Q: What is the target, and where does the binder sit?

A: The target is LexA, the repressor of the bacterial DNA damage response. The binder, a nanobody, is modelled against a patch of strands and neighbouring loops.

Q: Here is the target: MKLTKRQKEILDFISDFIDRNGYSPSMEEIAEKFHFASLNAVFKHLQALQRRGHLQRDPNRARSIQLSASRSQGVQRLPLYGYVAAGQPLEAVTAPESLEIPDSFLPRRKGSYYVLRVRGESMIEEHIQDGDYIVVEARETANPGEMVIALIDNENATLKKFYPQGAKIKRQPANEALAPMVFEAPRVKIQGVVVGVLRKYQ

And the starting nanobody: QVQLVESGGGLVQPGGSLRLSCVDSRSISNTGIMNWYRQAPGKERELVAALLFGDATAYADSVKGRFTISRDNAKNTVYLQMRDLKPEDTAVYYCNLLLYGPGRDTPWGQGTQVTVSS

Predicted structure:
């Protein structure tokens, strides 16, 4: 749900207040900060924010505002759609979920991002191992040399560098000693560009 | 700008079925990933189903085997077929399109209410 400018300002104030003090502001403190004429105006804004999922509060308790986790600091919640293994269809996850990624990890340009998890070792030549999370910028195009998730013949996912060559497309493994794969361009459908890799040890 | 409209919600008895529709007011193409989310009162919005590239589908465990996501390109519509509905499925259901391309917003629809009760 889209926030008004005023509602965003209120959320930012509440966040900063909690960070500085260790407890939430009272309705009176919010009214004073934003020069509201009445606490009813504050209540209506808080109710709207709660209805939209940005905070929780107990109207019977002072200082009871709790922000949702997605508002606490410059992070984005990205959908995790499933597993990818080279030469296989995308494998659906058993429980689609999200992964929180710091804003600083993502490109500064505005874009849509999603996450896949790598299964198997068929992508190790790309320095991407089993269990890695890859952060993908959703795109239908790519610059030469970018690491691309693409579908071949609308069936099998590939993860390799992308080099358009007129009517053909070269998919170059990261290991330069390995032969590139070359496809007729209409067979290759770009699904996005890998912008990061996350690896958990244990 | 893409504008998404959900429909097909309503009141249904446990064990019943509904089919939700998500229509793009301009056109639906294969230029994005279509998601269905739901939000029950007092809970966070959760991803329920997604239609991915290559006809791949993803489902939350709570709905796997009961819900089916599909697309009809001739009608510019994405469906969520819900079967064997349970009271726990009561929520506002939203479709969302993750658009390809830099500078694109990911639009949300207004939602459609599904209520499962006797």
């Amino acid at each position: 749900m889209k926030l008004t400018k005023r509602q965003k300002e209120i959320l930012d104030f509440i966040s900063d207040f909690i960070d500085r003090n260790g407890y939430s502001p009272s309705m009176e403190e919010i009214a004073e900060k934003f020069h509201f004429a009445s606490l009813n105006a504050v209540f209506k804004h808080l109710q709207a924010l709660q209805r939209r999922g940005h905070l929780q509060r107990d109207p019977n308790r002072a200082r009871s505002i709790q922000l949702s986790a997605s508002r606490s600091q410059g992070v984005q919640r990205l959908p995790l759609y499933g597993y990818v293994a080279a030469g296989q269809p995308l494998e659906a996850v058993t429980a689609p979920e999200s992964l929180e990624i710091p804003d600083s990890f993502l490109p500064r340009r505005k874009g849509s991002y999603y996450v896949l998890r790598v299964r198997g070792e068929s992508m190790i030549e790309e320095h991407i191992q089993d269990g890695d999370y890859i952060v993908v910028e959703a795109r239908e195009t790519a610059n030469p040399g970018e690491m691309v998730i693409a579908l071949i013949d609308n069936e099998n996912a590939t993860l390799k560098k992308f080099y358009p060559q007129g009517a053909k497309i070269k998919r170059q493994p990261a290991n330069e000693a390995l032969a590139p794969m070359v496809f007729e361009a209409p067979r290759v459908k770009i699904q996005g560009v890998v912008v990061g890799v996350l690896r958990k040890y244990q | 700008q893409v504008q998404l409209v959900e429909s097909g919600g309503g009141l249904v008895q446990p064990g019943g079925s509904l089919r939700l529709s998500c229509v793009d007011s301009r056109s639906i193409s294969n230029t994005g990933i279509m998601n269905w989310y739901r939000q029950a009162p007092g809970k966070e919005r959760e991803l329920v189903a997604a239609l991915l590239f290559g006809d791949a589908t993803a489902y939350a465990d709570s709905v796997k085997g009961r819900f089916t996501i599909s697309r009809d390109n001739a009608k510019n519509t994405v469906y969520l077929q819900m079967r064997d509905l349970k009271p726990e499925d009561t929520a506002v259901y939203y479709c969302n399109l993750l658009l390809y391309g830099p500078g694109r917003d990911t639009p949300w629809g207004q939602g459609t209410q599904v209520t499962v009760s006797s």

How should I read the results?

A: All structures and binding outcomes here are computational estimates, and none has been measured. Numbering is sequential along each chain, with no antibody scheme. Each mutant is made from, and compared with, the parent sequence, meaning the best nanobody so far.

Q: Take F to G at position 53 and D to T at position 105. In CDR2, F53 rests against target L90, Y114, L151 and Q191; in CDR3, D105 forms a salt bridge with target K110. How well does this mutant bind?

A: Probably far less well. The prediction cannot place it reliably. Losing either the ring or the charge pair could be responsible.

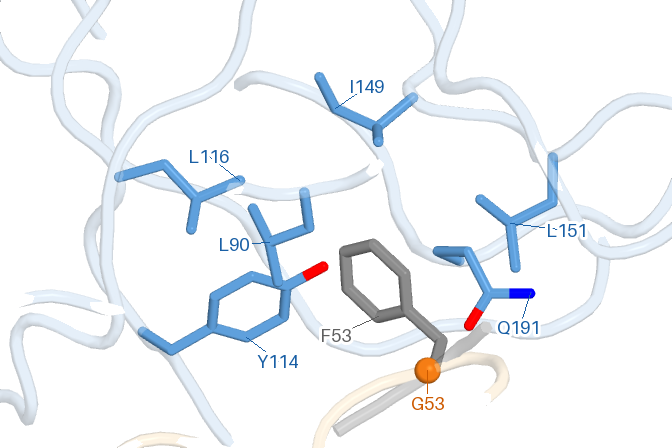
F to G at position 53 near target L90, Y114 and L151, overlaid on the parent's pose, with the old side chain gray, the new orange and the target blue. Here and below, any dashes link polar atoms that lie close in one sampled model; the discussion ignores those that don't recur across predictions.

Q: How is binding affected by N to Y at position 35 with F to L at position 53? N35, in CDR1, hydrogen-bonds to target Y81.

A: Very negatively, by prediction, with no dependable pose. Tyrosine may crowd Y81, and leucine may underfill the ring's space.

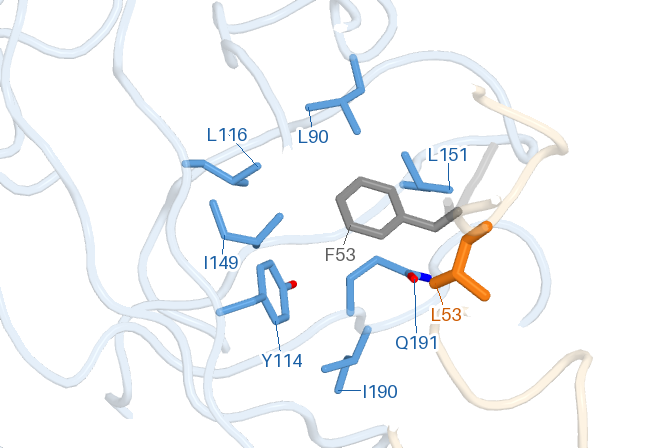
F to L at position 53, overlaid near target L90, Y114 and L151.

Q: Give me a call on L to F at position 52 with G to A at position 54: keep, cut or indifferent? In CDR2, L52 leans on target Y81 and L90, while G54 grazes target L151 and N154.

A: Cut; predicted binding worsens greatly, and no clear placement emerges. This stretch may lack room for added bulk.

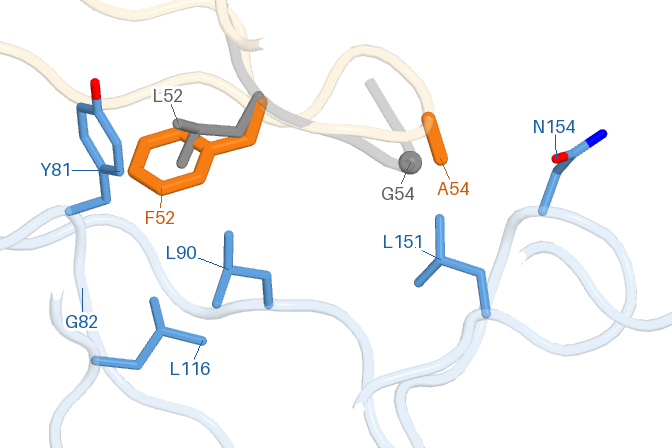
L to F at position 52 and G to A at position 54, overlaid near target Y81, L90 and L151.

Q: Say we put in A to S at position 56 and P to G at position 102. CDR2's A56 contacts target L90, and CDR3's P102 brushes target K110. Gain, loss or no real change?

A: A large predicted loss, leaving the pose uncertain. A hydroxyl may suit the greasy leucine poorly, or glycine may loosen CDR3.

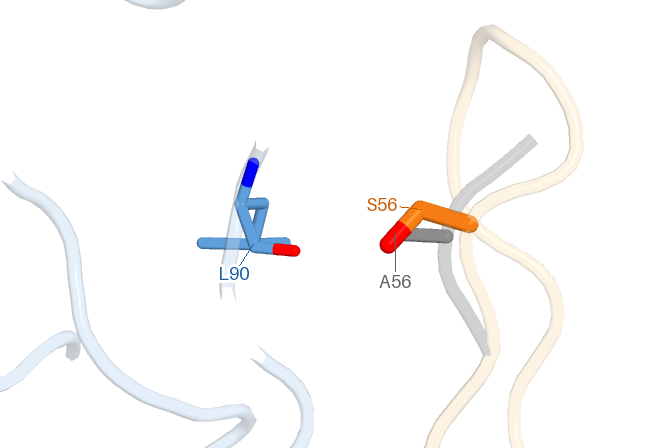
A to S at position 56, overlaid beside target L90.

Q: True or false: N to A at position 35, removing the amide that bonds to target Y81, changes binding very little.

A: False; modelled binding deteriorates sharply, without a trustworthy pose. With the tyrosine mutant also faring badly, asparagine's size and hydrogen bond both plausibly matter.

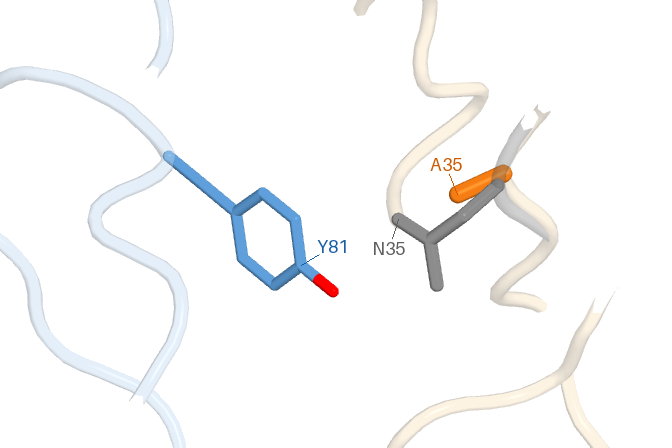
N to A at position 35, overlaid beside target Y81.

Q: Will T to V at position 57 with G to I at position 101 let the binder engage more strongly? CDR2's T57 skims target A92, and CDR3's G101 shares a backbone hydrogen bond with target A138.

A: No, less strongly, the prediction says. That bond disappears, I101 only grazes target K110, and V57 has no stable partner. The binder shifts, drawing L52 and F53 off target L90. A branched residue may disturb the turn that glycine allows.

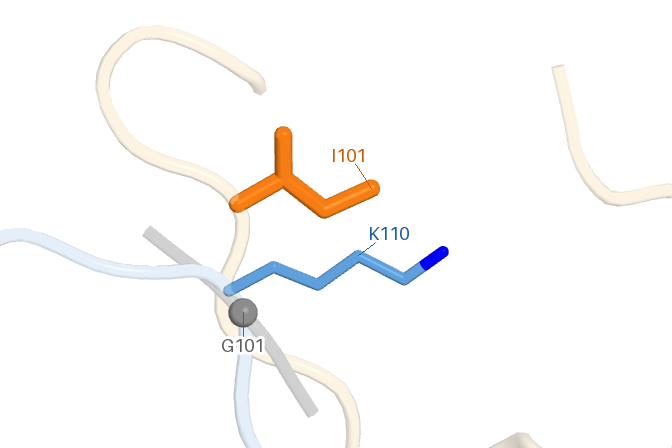
G to I at position 101 near target K110, with the parent overlaid on the new pose.

Q: After L to F at position 52, beside target Y81 and L90, and R to G at position 104, how well does it bind? R104, in CDR3, lightly meets target K110 and S112.

A: Probably less well, and its placement is unclear. Both mutants carrying F52 lose ground, which suggests crowding, though neither isolates it.

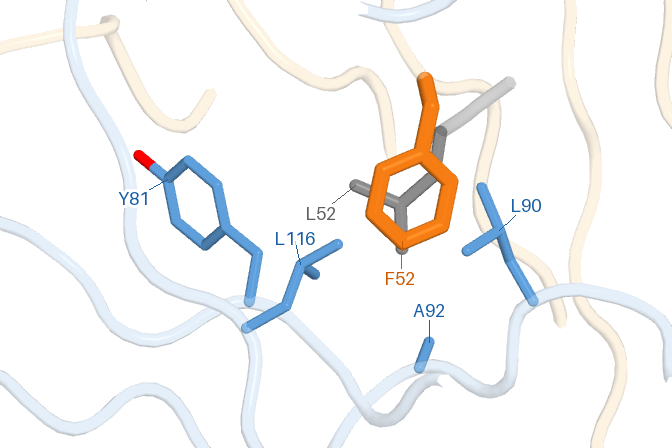
L to F at position 52 beside target Y81, L90 and A92.

Q: How is binding affected when R to G at position 104 comes with L to M at position 98? CDR3's L98 lies against target Y81 and S112.

A: Positively, by prediction, so both replacements enter the parent sequence. M98 keeps those contacts and adds target P79, Y113, Y114 and A138, while G104 brushes S112. Binder D105 gains a hydrogen bond to S112, and framework E44 loses its salt bridge to target R77. Flexible methionine plausibly fills the surface better, but the credit cannot be divided.

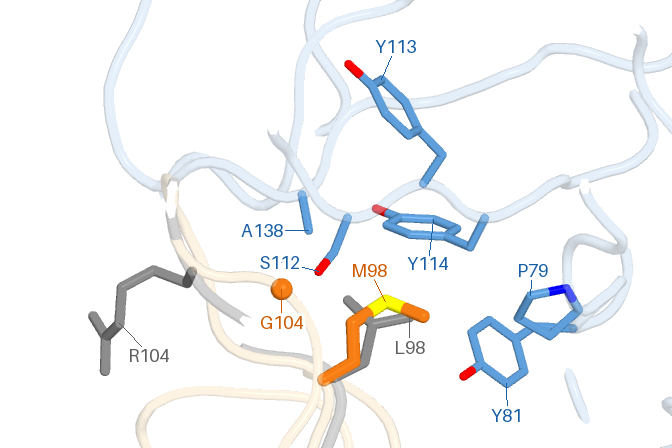
L to M at position 98 and R to G at position 104, with target P79, Y81, S112 and Y114.

Q: Keep, cut or indifferent: F to M at position 53 with G to S at position 104? F53 now touches target I149 alongside its earlier partners, and G104 sits by target S112.

A: Cut; computed binding worsens. M53 moves toward target E140, K189, I190 and Q191, and binder Y100 loses its hydrogen bond to Q191. S104 still only grazes S112. Leaving the hydrophobic patch seems the likelier cost.

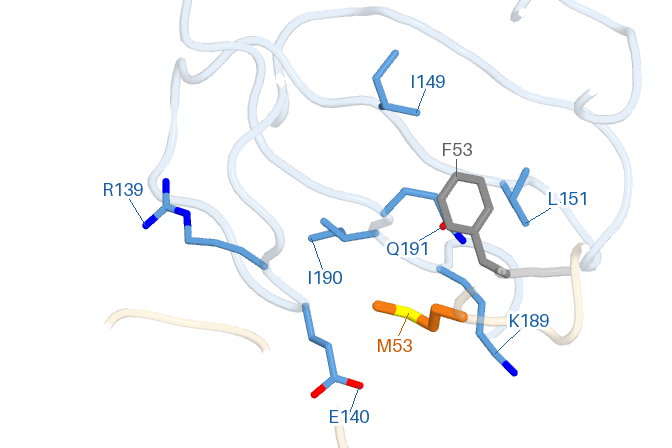
F to M at position 53 near target E140, K189, I190 and Q191.

Q: Suppose F to A at position 53 alone takes the ring out of that patch. Gain, loss or no real change?

A: A large predicted loss. A53 makes only glancing contacts, binder L52 leaves target L90, and binder M98 leaves target Y114. The ring appears to seat its neighbours as well as itself.

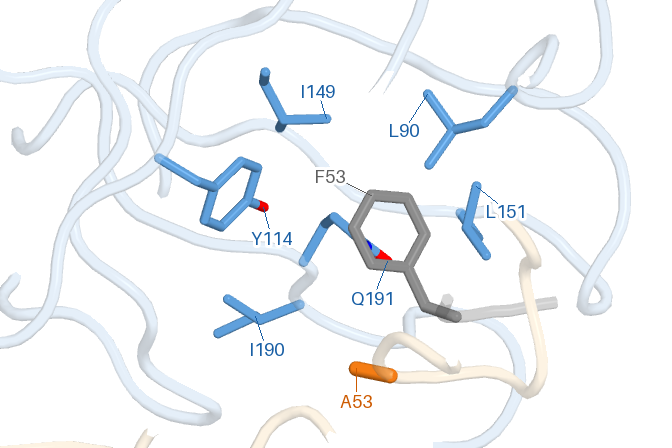
F to A at position 53 near target L90, Y114, I149 and L151.

Q: True or false: L to M at position 52, by target Y81 and L90, with G to E at position 54, by target L151 and N154, changes little.

A: False; expected binding falls steeply, with no credible pose. Glutamate may be too large or unwelcome near the site's acidic residues, or methionine may fit less snugly.

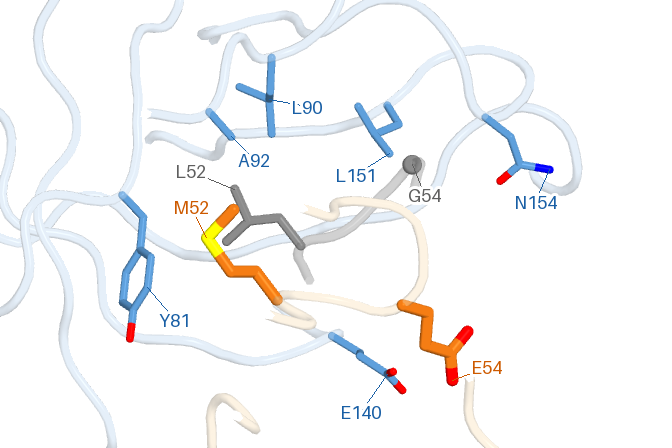
L to M at position 52 and G to E at position 54, with target Y81, L90, E140 and N154.

Q: Will G to Y at position 101, where the backbone bonds to target A138, strengthen engagement?

A: No, it is predicted to be far weaker, and the pose is unresolved. As with isoleucine, a large side chain probably obstructs the backbone's close approach.

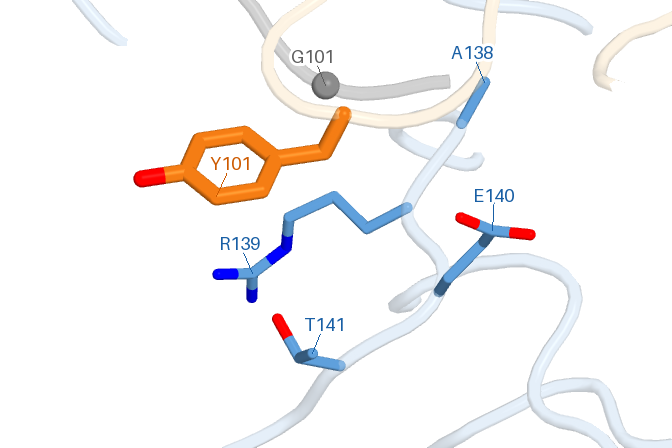
G to Y at position 101, overlaid near target A138, R139 and E140.

Q: D55, in CDR2, has no lasting target contact. After D to G at position 55, how well does the nanobody bind?

A: Probably far better, and this becomes the parent sequence. G55 has no steady partner either, so its contacts don't explain the gain. Elsewhere, binder Y100 settles against target Q191, and G104's backbone replaces D105 in bonding to target S112. Glycine may relax the loop, or removing a negative charge may help.

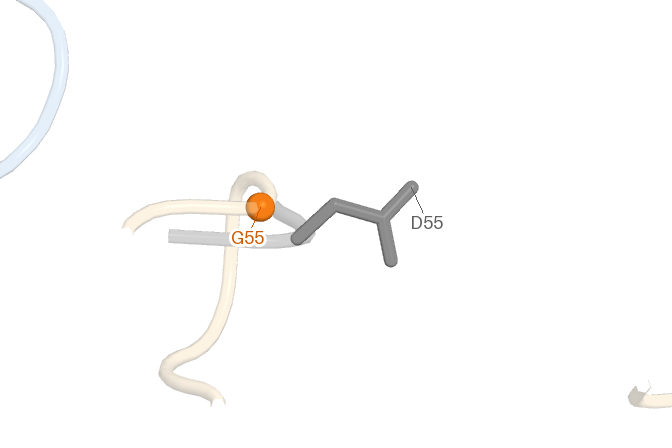
D to G at position 55, with no target residue close enough to draw.

Q: How is binding affected by G to V at position 103, a CDR3 residue just reaching target K110?

A: Negatively, in the prediction. V103 finds no consistent contact, and its branching may restrict the loop for nothing in return.

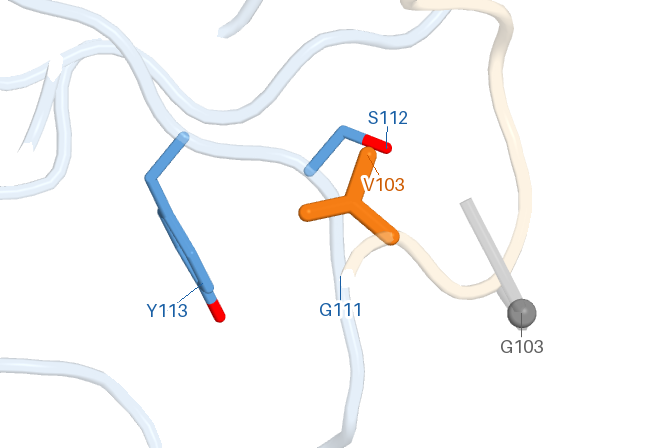
G to V at position 103 near target G111, S112 and Y113, with the parent overlaid on the new pose.

Q: Your call on G to S at position 104, whose backbone bonds to target S112?

A: Indifferent; predicted binding is flat, so the parent sequence stays. Serine also hydrogen-bonds to S112, apparently an even exchange.

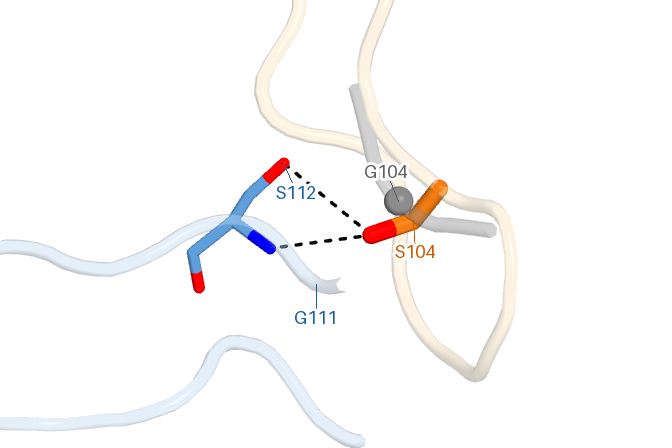
G to S at position 104 near target G111 and S112, with the parent overlaid on the new pose.

Q: Say we combine A to S at position 56 with A to V at position 58. In CDR2, A56 now skims target L90 and A92, and A58 target A92 and V93. Gain, loss or no real change?

A: A large computed loss. S56 bonds to the backbone of target L90 and V58 meets target Y81, but the binder moves and its Y100 no longer rests against target Q191. The new contacts may come at the expense of overall fit.

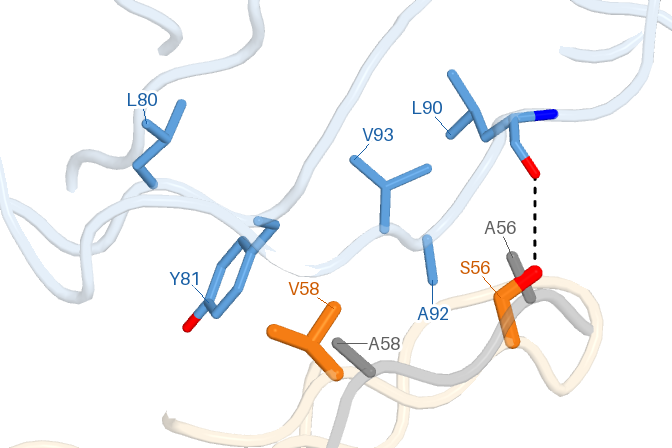
A to V at position 58 and A to S at position 56, with target Y81, L90, A92 and V93.

Q: Which design comes out best?

A: The one with L to M at position 98, R to G at position 104 and D to G at position 55. It is predicted to bind far better than the start, with moderate confidence in its interface: QVQLVESGGGLVQPGGSLRLSCVDSRSISNTGIMNWYRQAPGKERELVAALLFGGATAYADSVKGRFTISRDNAKNTVYLQMRDLKPEDTAVYYCNLMLYGPGGDTPWGQGTQVTVSS

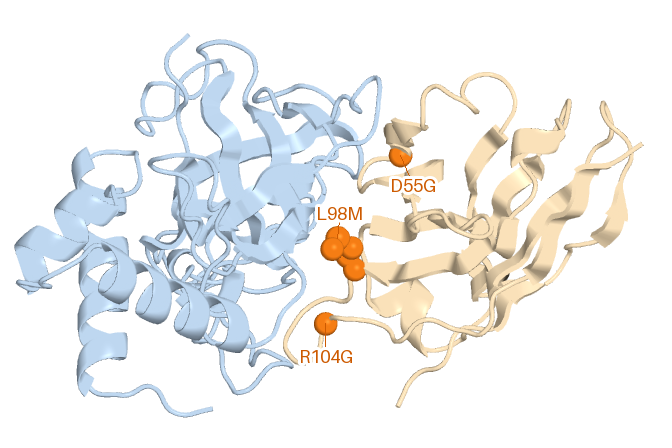
The final complex, with the target pale blue, the binder pale orange and the replaced side chains as orange spheres.

Q: So what does LexA want from a binder?

A: The predictions favor surrounding target Y81 with the binder's hydrophobic I33, A50, L52 and M98, plus a hydrogen bond from N35. They favor phenylalanine at position 53, against target L90, Y114, I149 and L151. In CDR3, aromatic Y100 lies along target A138 to E140 and bonds to Q191, while the backbones of binder L99 and G104 bond to target S112, and that of G101 to target A138.

They also favor glycine at positions 55, 101 and 103, and glycine or serine at 104. They disfavor losing the ring at 53, losing the amide at 35 and adding bulk at 101 or 103. Changes at 52, 54, 56 and 58 look risky too, though that evidence comes only from paired replacements.